# Nanobody mutants against GABARAPL2

The target is gamma-aminobutyric acid receptor-associated protein-like 2.

Target sequence: MKWMFKEDHSLEHRCVESAKIRNKYPDRVPVIVEKVSGSQIVDIDKRKYLVPSDITVAQFMWIIRKRIQLPSEKAIFLFVDKTVPQSSLTMGQLYEKEKDEDGFLYVAYSGENTFGY

Starting nanobody, numbered sequentially along the chain: EVQLVESGGGLVQPGGSLRLSCAASGRSISEFILAWYRQAPGKGRELVAGISMSGSTAYADSVKGRFTISRDNAKNTLYLQMNSLRPEDTAVYYCAALVARPGGGPSGFPVIERYWGQGTLVTVSS

Here is the predicted structure of the unmutated complex.
């Protein structure tokens, strides 16, 4: 997947930004949220999030649904490294397992239960 | 900017029931994802139950089938019905409200804000 955040910001700037945020807010994790290319679901209005490390993937998904104003009957799926994370995992646990080399956790969302084709 | 006040805690025997309430003021709870957390002596705070704005719920495995989270937007109140209580449920219970701010968070990040109540003590003991 092509991440617009990586296209818009150099690796050096991303590393500096994530390190600064992690040092200042050790109980939170920096997360980038972008739509899977080609998905029919609505685009999110903001892609950078500072997320409490002790909320779950399920709670985070509920927040994303609200940001995109997704009707309750419509499905949303979150993907990290092309895989659907367990909903009971905390965002802090997910971050430590799957953070990018730049210090951000990248989360894709889609209306389909398959990663980006 | 939202104030949360818990009530309904107390001493109860094992197998008993309690209903916790969390009254909100300043803002409508309809704006928030809501949750109950608890903190036992000497332990970290853990998620007990969460409820989305649309009413979807999630529970910790340790309470599933015994606890029920609910919200009443008209009364601006969150509830936790606790049944079949065990000594391991002894903790201070906290109400929490979560929202993603549209922007203006620290360092320009949209921030997921979490507001806490002051807690209510539940003691399960014979």
């Amino acid at each position: 997947m092509k991440w617009m955040f990586k296209e818009d910001h150099s690796l050096e700037h991303r590393c500096v930004e994530s390190a600064k945020i992690r040092n200042k807010y050790p109980d939170r994790v920096p997360v980038i949220v972008e739509k899977v290319s080609g998905s029919q679901i609505v685009d999110i209005d903001k892609r950078k999030y500072l997320v409490p490390s002790d909320i779950t993937v399920a709670q985070f998904m509920w927040i994303i649904r609200k940001r995109i104003q997704l009707p309750s009957e419509k499905a949303i799926f979150l993907f990290v490294d092309k895989t659907v994370p367990q909903s009971s995992l905390t965002m802090g646990q997910l971050y430590e397992k799957e953070k990018d080399e730049d210090g951000f956790l990248y989360v894709a969302y889609s209306g389909e239960n398959t990663f980006g084709y | 900017e939202v104030q949360l006040v818990e009530s309904g805690g107390g001493l109860v025997q094992p197998g008993g029931s309690l209903r916790l309430s969390c009254a909100a003021s300043g803002r409508s709870i309809s704006e928030f994802i809501l949750a109950w957390y608890r903190q036992a002596p000497g332990k970290g705070r853990e998620l007990v139950a969460g409820i989305s704005m649309s009413g979807s719920t999630a529970y910790a495995d340790s309470v599933k089938g015994r606890f029920t989270i609910s919200r009443d937007n008209a009364k601006n109140t969150l509830y936790l019905q606790m049944n079949s209580l065990r000594p391991e449920d002894t903790a201070v219970y906290y109400c929490a409200a979560l929202v993603a701010r549209p922007g203006g968070g620290p360092s320009g990040f949209p921030v997921i804000e979490r507001y806490w109540g002051q807690g209510t003590l539940v003691t399960v003991s014979s």

All structures and effects on binding come from a computer model, not from measurement.

## G50F and S54T

What do G50F and S54T do in CDR2? Predicted affinity hardly moves, so the starting design remains the parent. F50 lies against target A58, Q59 and W62, while T54 only grazes W62. The binder's own A58 loses its contact with that tryptophan, so gains and losses may cancel.

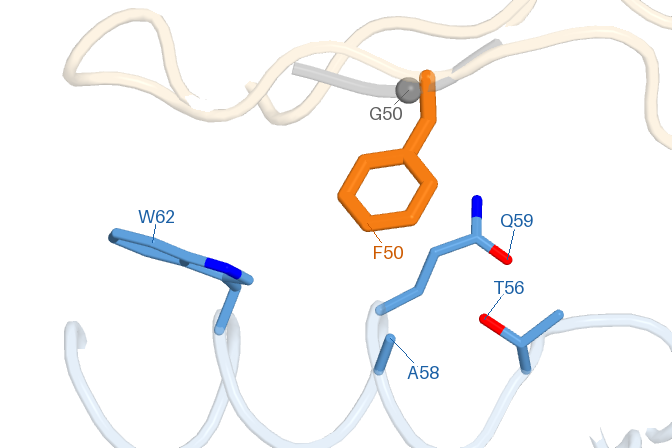
G50F with target Q59 and W62, showing the old side chain in gray, the new in orange and target residues in blue. In every panel, a dashed line is a polar contact in that particular model; the discussion ignores those that don't recur across predictions.

## S107F

Does S107F in CDR3 make a difference? The mutant ranks about level and is not kept. Serine brushes target I21, whereas phenylalanine covers K20, I21 and Y25. Extra contact alone evidently need not improve a design.

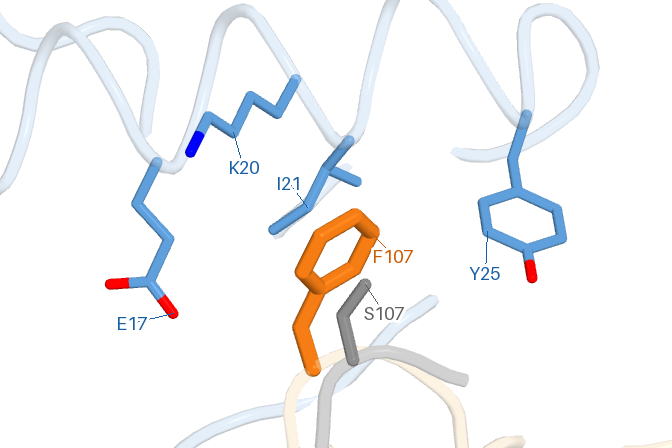
S107F beside target K20, I21 and Y25.

## G50V, P102E and R114Y

How do G50V, P102E and R114Y fare together? Computed binding drops steeply, and the model cannot place the nanobody reliably. Tyrosine cannot reproduce the salt bridge from binder R114 to target D54, a plausible cause, though the other replacements may contribute.

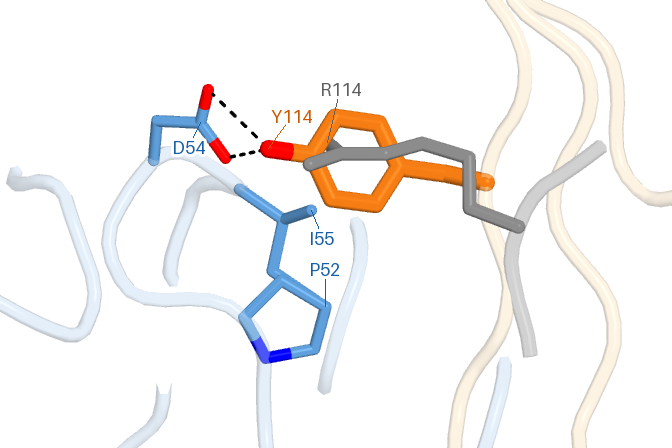
R114Y near target P52, D54 and I55.

## S52V and V111M

What follows from S52V with V111M? Predicted binding is much weaker, with no dependable bound structure. In the parent, S52 sits against target W62, and V111 skims target R28 and L50. Either site may lack room for the new shape.

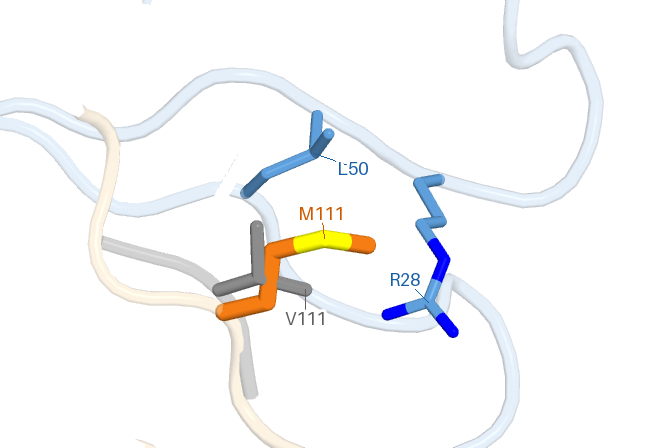
V111M with target R28 and L50.

## S52T, S54L and R101G

And if S52T comes with S54L and R101G? This mutant ranks far worse, and its placement is uncertain. Binder R101 hydrogen-bonds to target R67 through backbone, so glycine need not break that bond, but it might loosen the loop. A branched residue at binder position 52 is also a suspect again.

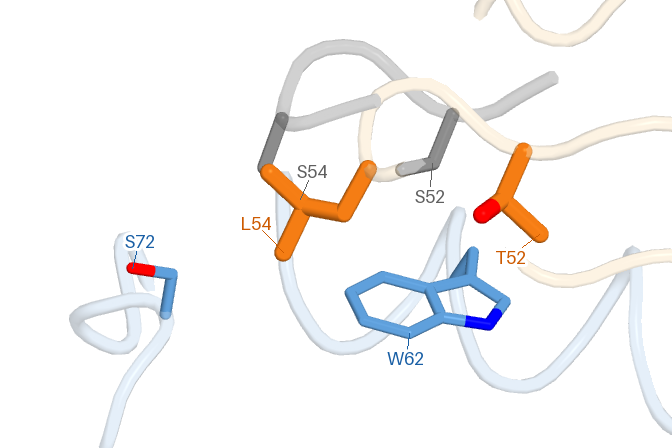
S52T and S54L beside target W62 and S72.

## S56R, A100I and F109G

What happens with S56R, A100I and F109G? Predicted affinity is higher, and this mutant becomes the parent. R56 stays against target W62 and adds a hydrogen bond to the backbone of target S72, despite the like charge of R65 nearby. I100 rests on target Y49, I63 and R67, where alanine hardly reaches.

G109 gives up a broad contact that includes target I21, Y49, L50 and F104, while binder S107 gains a hydrogen bond to target K48. No single replacement can take the credit.

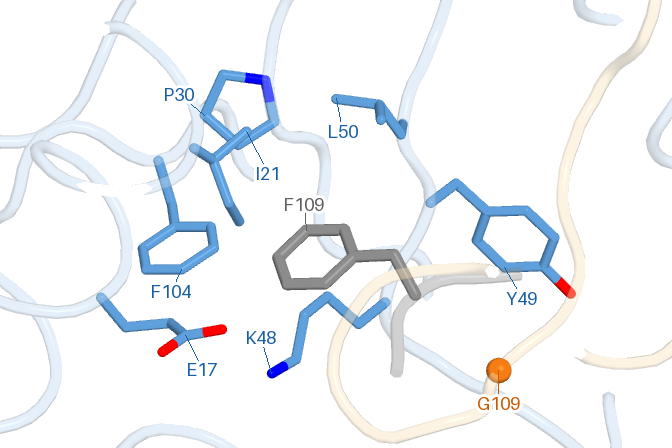
F109G with target I21, K48, Y49, L50 and F104.

## P106R and I112Y

How does the new parent respond to P106R and I112Y? By the model it is far less likely to bind, and no convincing complex emerges. Binder P106 contacts target L50, and I112 nestles among target V51, P52 and I63. These nonpolar surfaces may suit neither a charge nor a bulky ring.

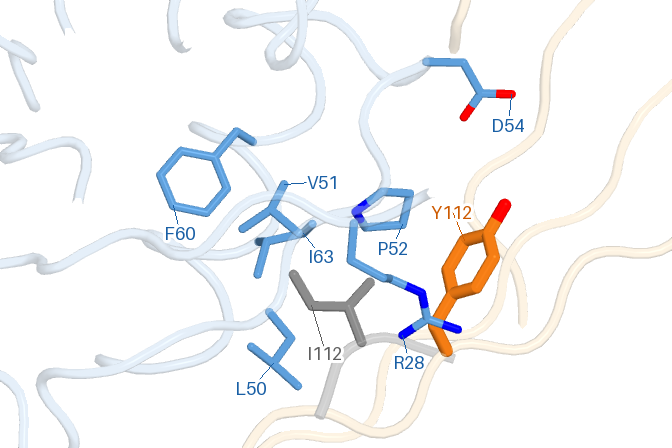
I112Y among target R28, V51, P52 and I63.

## G50V, P106W and S107W

What about the larger side chains of G50V, P106W and S107W? Computed binding goes down. V50 meets target Q59 and W62, W106 meets K20 and I21, and W107 spreads over much of the patch that binder F109 once covered. However, binder Y37 and R56 lose their hydrogen bonds to the target backbone at D54 and S72, which may outweigh the added packing.

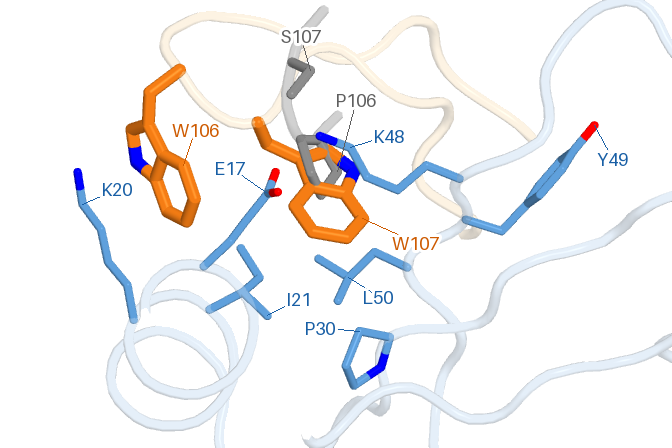
S107W and P106W with target K20, I21, K48, Y49 and L50.

## R56S, I100L and G109F

Where do R56S, I100L and G109F lead? The mutant ranks worse than the parent. L100 touches the same target residues as isoleucine, and F109 regains target K48, Y49 and L50. The hydrogen bonds to target S72 and K48 disappear, however, which may explain the decline.

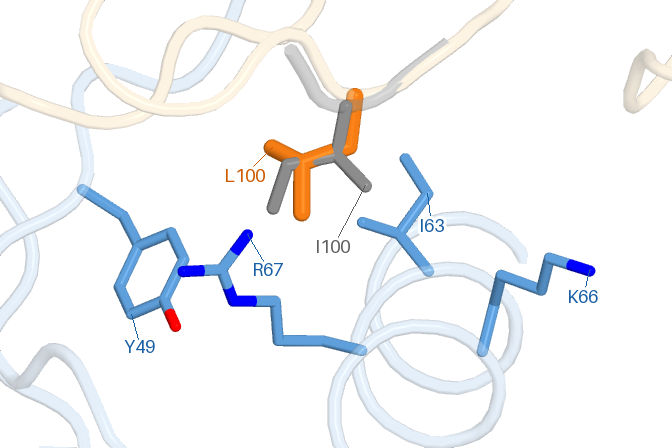
I100L beside target Y49, I63 and R67.

## A35K and L98K

What is the effect of two lysines, A35K and L98K? Predicted affinity is much lower, and the binding geometry is unresolved. In the parent, L98 leans on target I55 and A35 just reaches target Q59. Burying charges there would probably be costly.

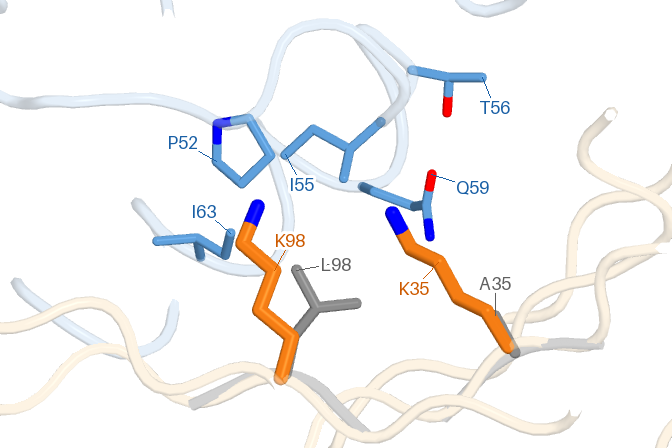
L98K and A35K, laid onto the parent's pose, near target I55 and Q59.

## E31T and R56F

How do E31T and R56F compare with the parent? Predicted binding is stronger, and both are carried forward. F56 lies against target W62, R65 and S72, trading a hydrogen bond for aromatic packing and removing a positive charge beside R65. That seems a good chemical match, although T31, lightly touching target K66, may also contribute.

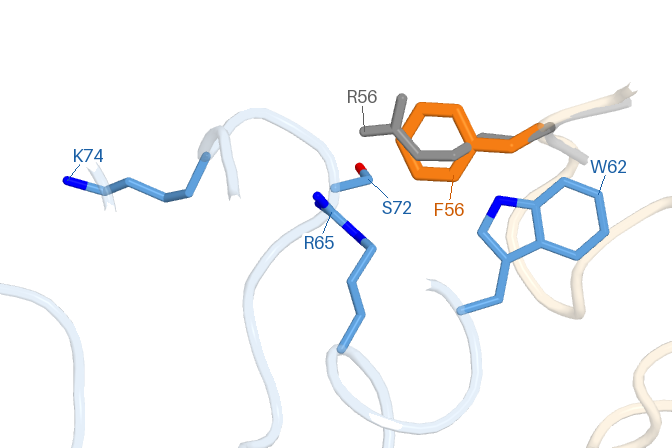
R56F with target W62, R65 and S72.

## I33V

Does removing one carbon with I33V matter? Computed binding falls sharply. V33 in CDR1 still touches target W62 and I63, but binder F56 loses target R65 and S72, while CDR3 gains contacts. Isoleucine may help seat the nanobody, though the contacts do not fully explain so large a drop.

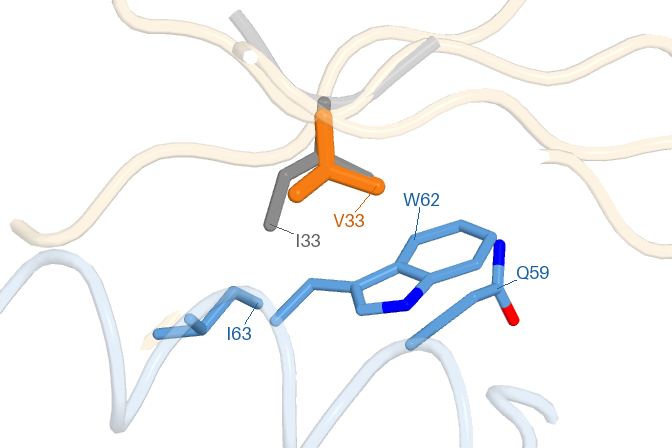
I33V beside target Q59, W62 and I63.

## F56M and S107G

What comes of F56M with S107G? Predicted affinity is essentially unchanged, and the parent stays. M56 keeps target W62 and R65 but not S72, while G107 gives up hydrogen bonds to target E17 and K48. Methionine may be a fair substitute for the ring, and those bonds appear dispensable here.

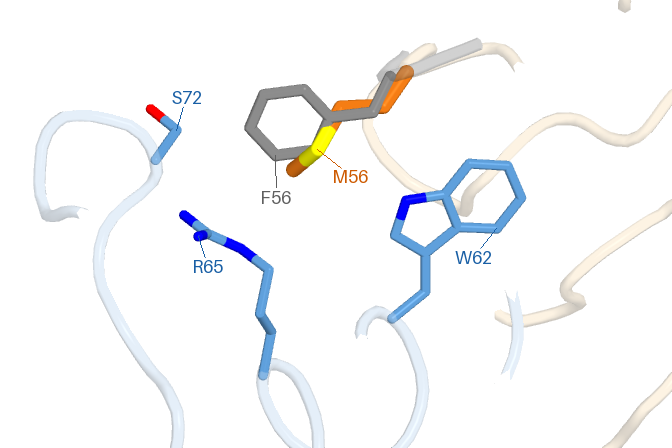
F56M near target W62, R65 and S72.

## F56S and R114D

How does the pair F56S and R114D rank? It ranks far worse, with no trustworthy arrangement of the two proteins. Aspartate would face target D54 with a like charge in place of a salt bridge, and serine would offer target W62 and R65 less surface. Both could hurt.

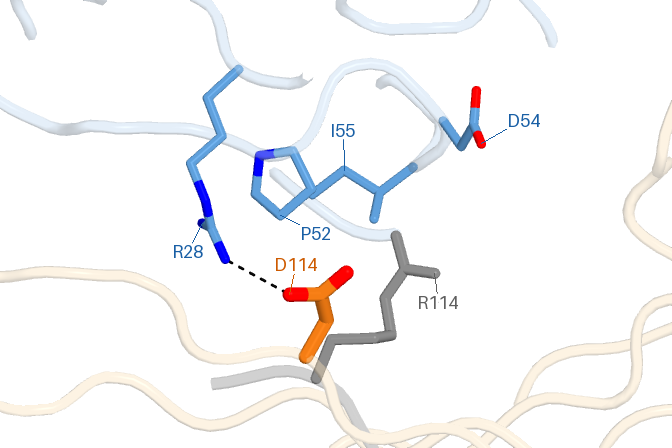
R114D with target R28, P52 and D54.

## G50E, I51A and F56P

What if CDR2 takes G50E, I51A and F56P? The model finds binding much less likely and settles on no clear complex. All three positions border target W62 in the parent. A charge beside that ring, lost aromatic packing or a backbone bent by proline could each be responsible.

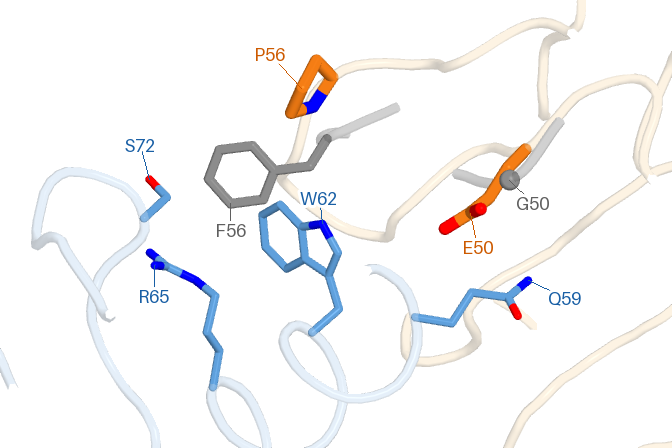
F56P and G50E near target Q59, W62 and R65.

## I51V, S54D and F56T

And I51V, S54D and F56T in the same loop? Predicted binding is weaker. Binder positions 51 and 54 remain in only glancing contact, whereas the new threonine keeps target W62 but loses R65 and S72. The missing ring is the likeliest cause, though it is not tested alone.

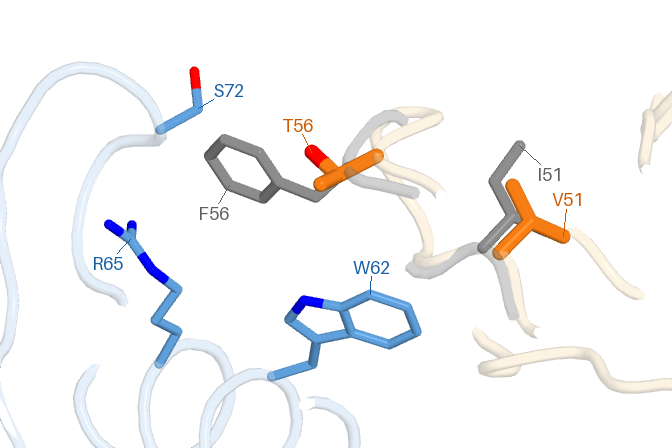
F56T and I51V with target W62, R65 and S72.

## I112L

Does the model distinguish the isomers in I112L? Predicted affinity is far lower, and the nanobody has no reliable placement. The parent's I112 fits against target V51, P52 and I63 and makes a backbone hydrogen bond to R28. Leucine is similarly hydrophobic but branches farther from the backbone, so shape probably matters here.

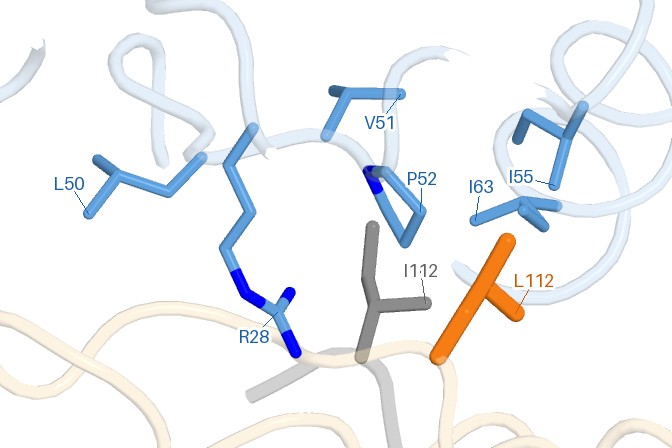
I112L among target R28, V51, P52 and I63.

## G105A

What does the added methyl group of G105A do? Computed binding goes up, and the replacement is kept. A105 only brushes target K46, but nearby contacts shift. Binder P110 leaves K46 for target Y25, R28 and L50, while binder P106 and S107 release L50 and K48. Alanine, being less flexible than glycine, may favor a better-fitting loop shape.

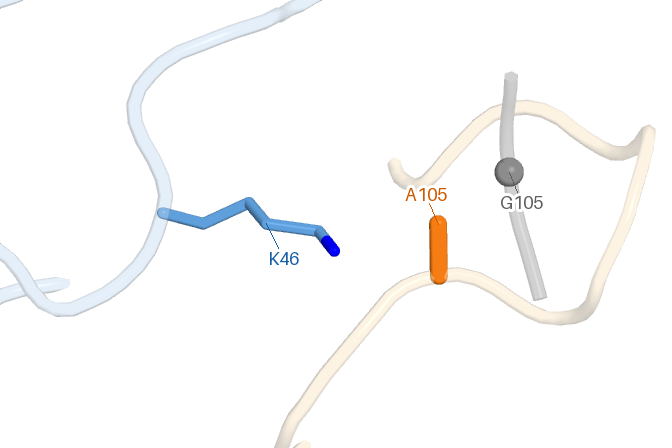
G105A beside target K46, with the old binder laid onto the new pose.

## The resulting design

The G105A mutant is the best design overall and ranks far better than the start. It carries E31T, S56F, A100I, G105A and F109G.

Final sequence: EVQLVESGGGLVQPGGSLRLSCAASGRSISTFILAWYRQAPGKGRELVAGISMSGFTAYADSVKGRFTISRDNAKNTLYLQMNSLRPEDTAVYYCAALVIRPGGAPSGGPVIERYWGQGTLVTVSS

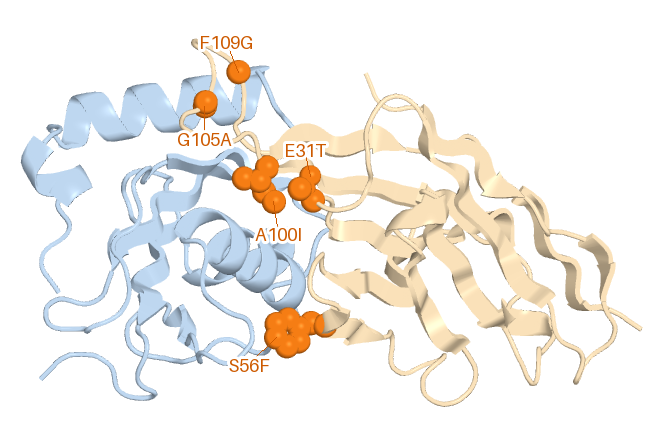
The final complex, with the target in pale blue, the binder in pale orange and side chains that differ from the start as orange spheres.

## What this target wants

Along the target helix bearing W62 and I63, the predictions favor hydrophobic binder side chains: isoleucine at 33, phenylalanine or perhaps methionine at 56, and probably isoleucine at 100. They also favor isoleucine at 112 against target V51 and I63, and alanine over glycine at 105. Combined replacements suggest, less firmly, keeping the binder's small S52 beside target W62, its nonpolar L98 on target I55 and its positive R114 opposite target D54.

The predictions argue against even conservative replacements at binder positions 33 and 112. They also tentatively disfavor charges at 35, 50 and 98, and small polar residues or proline at 56. Aromatic bulk at 106, 107 or 109 adds contacts with no predicted gain in the mutants tried, so a precise fit appears to count for more than the amount of surface covered.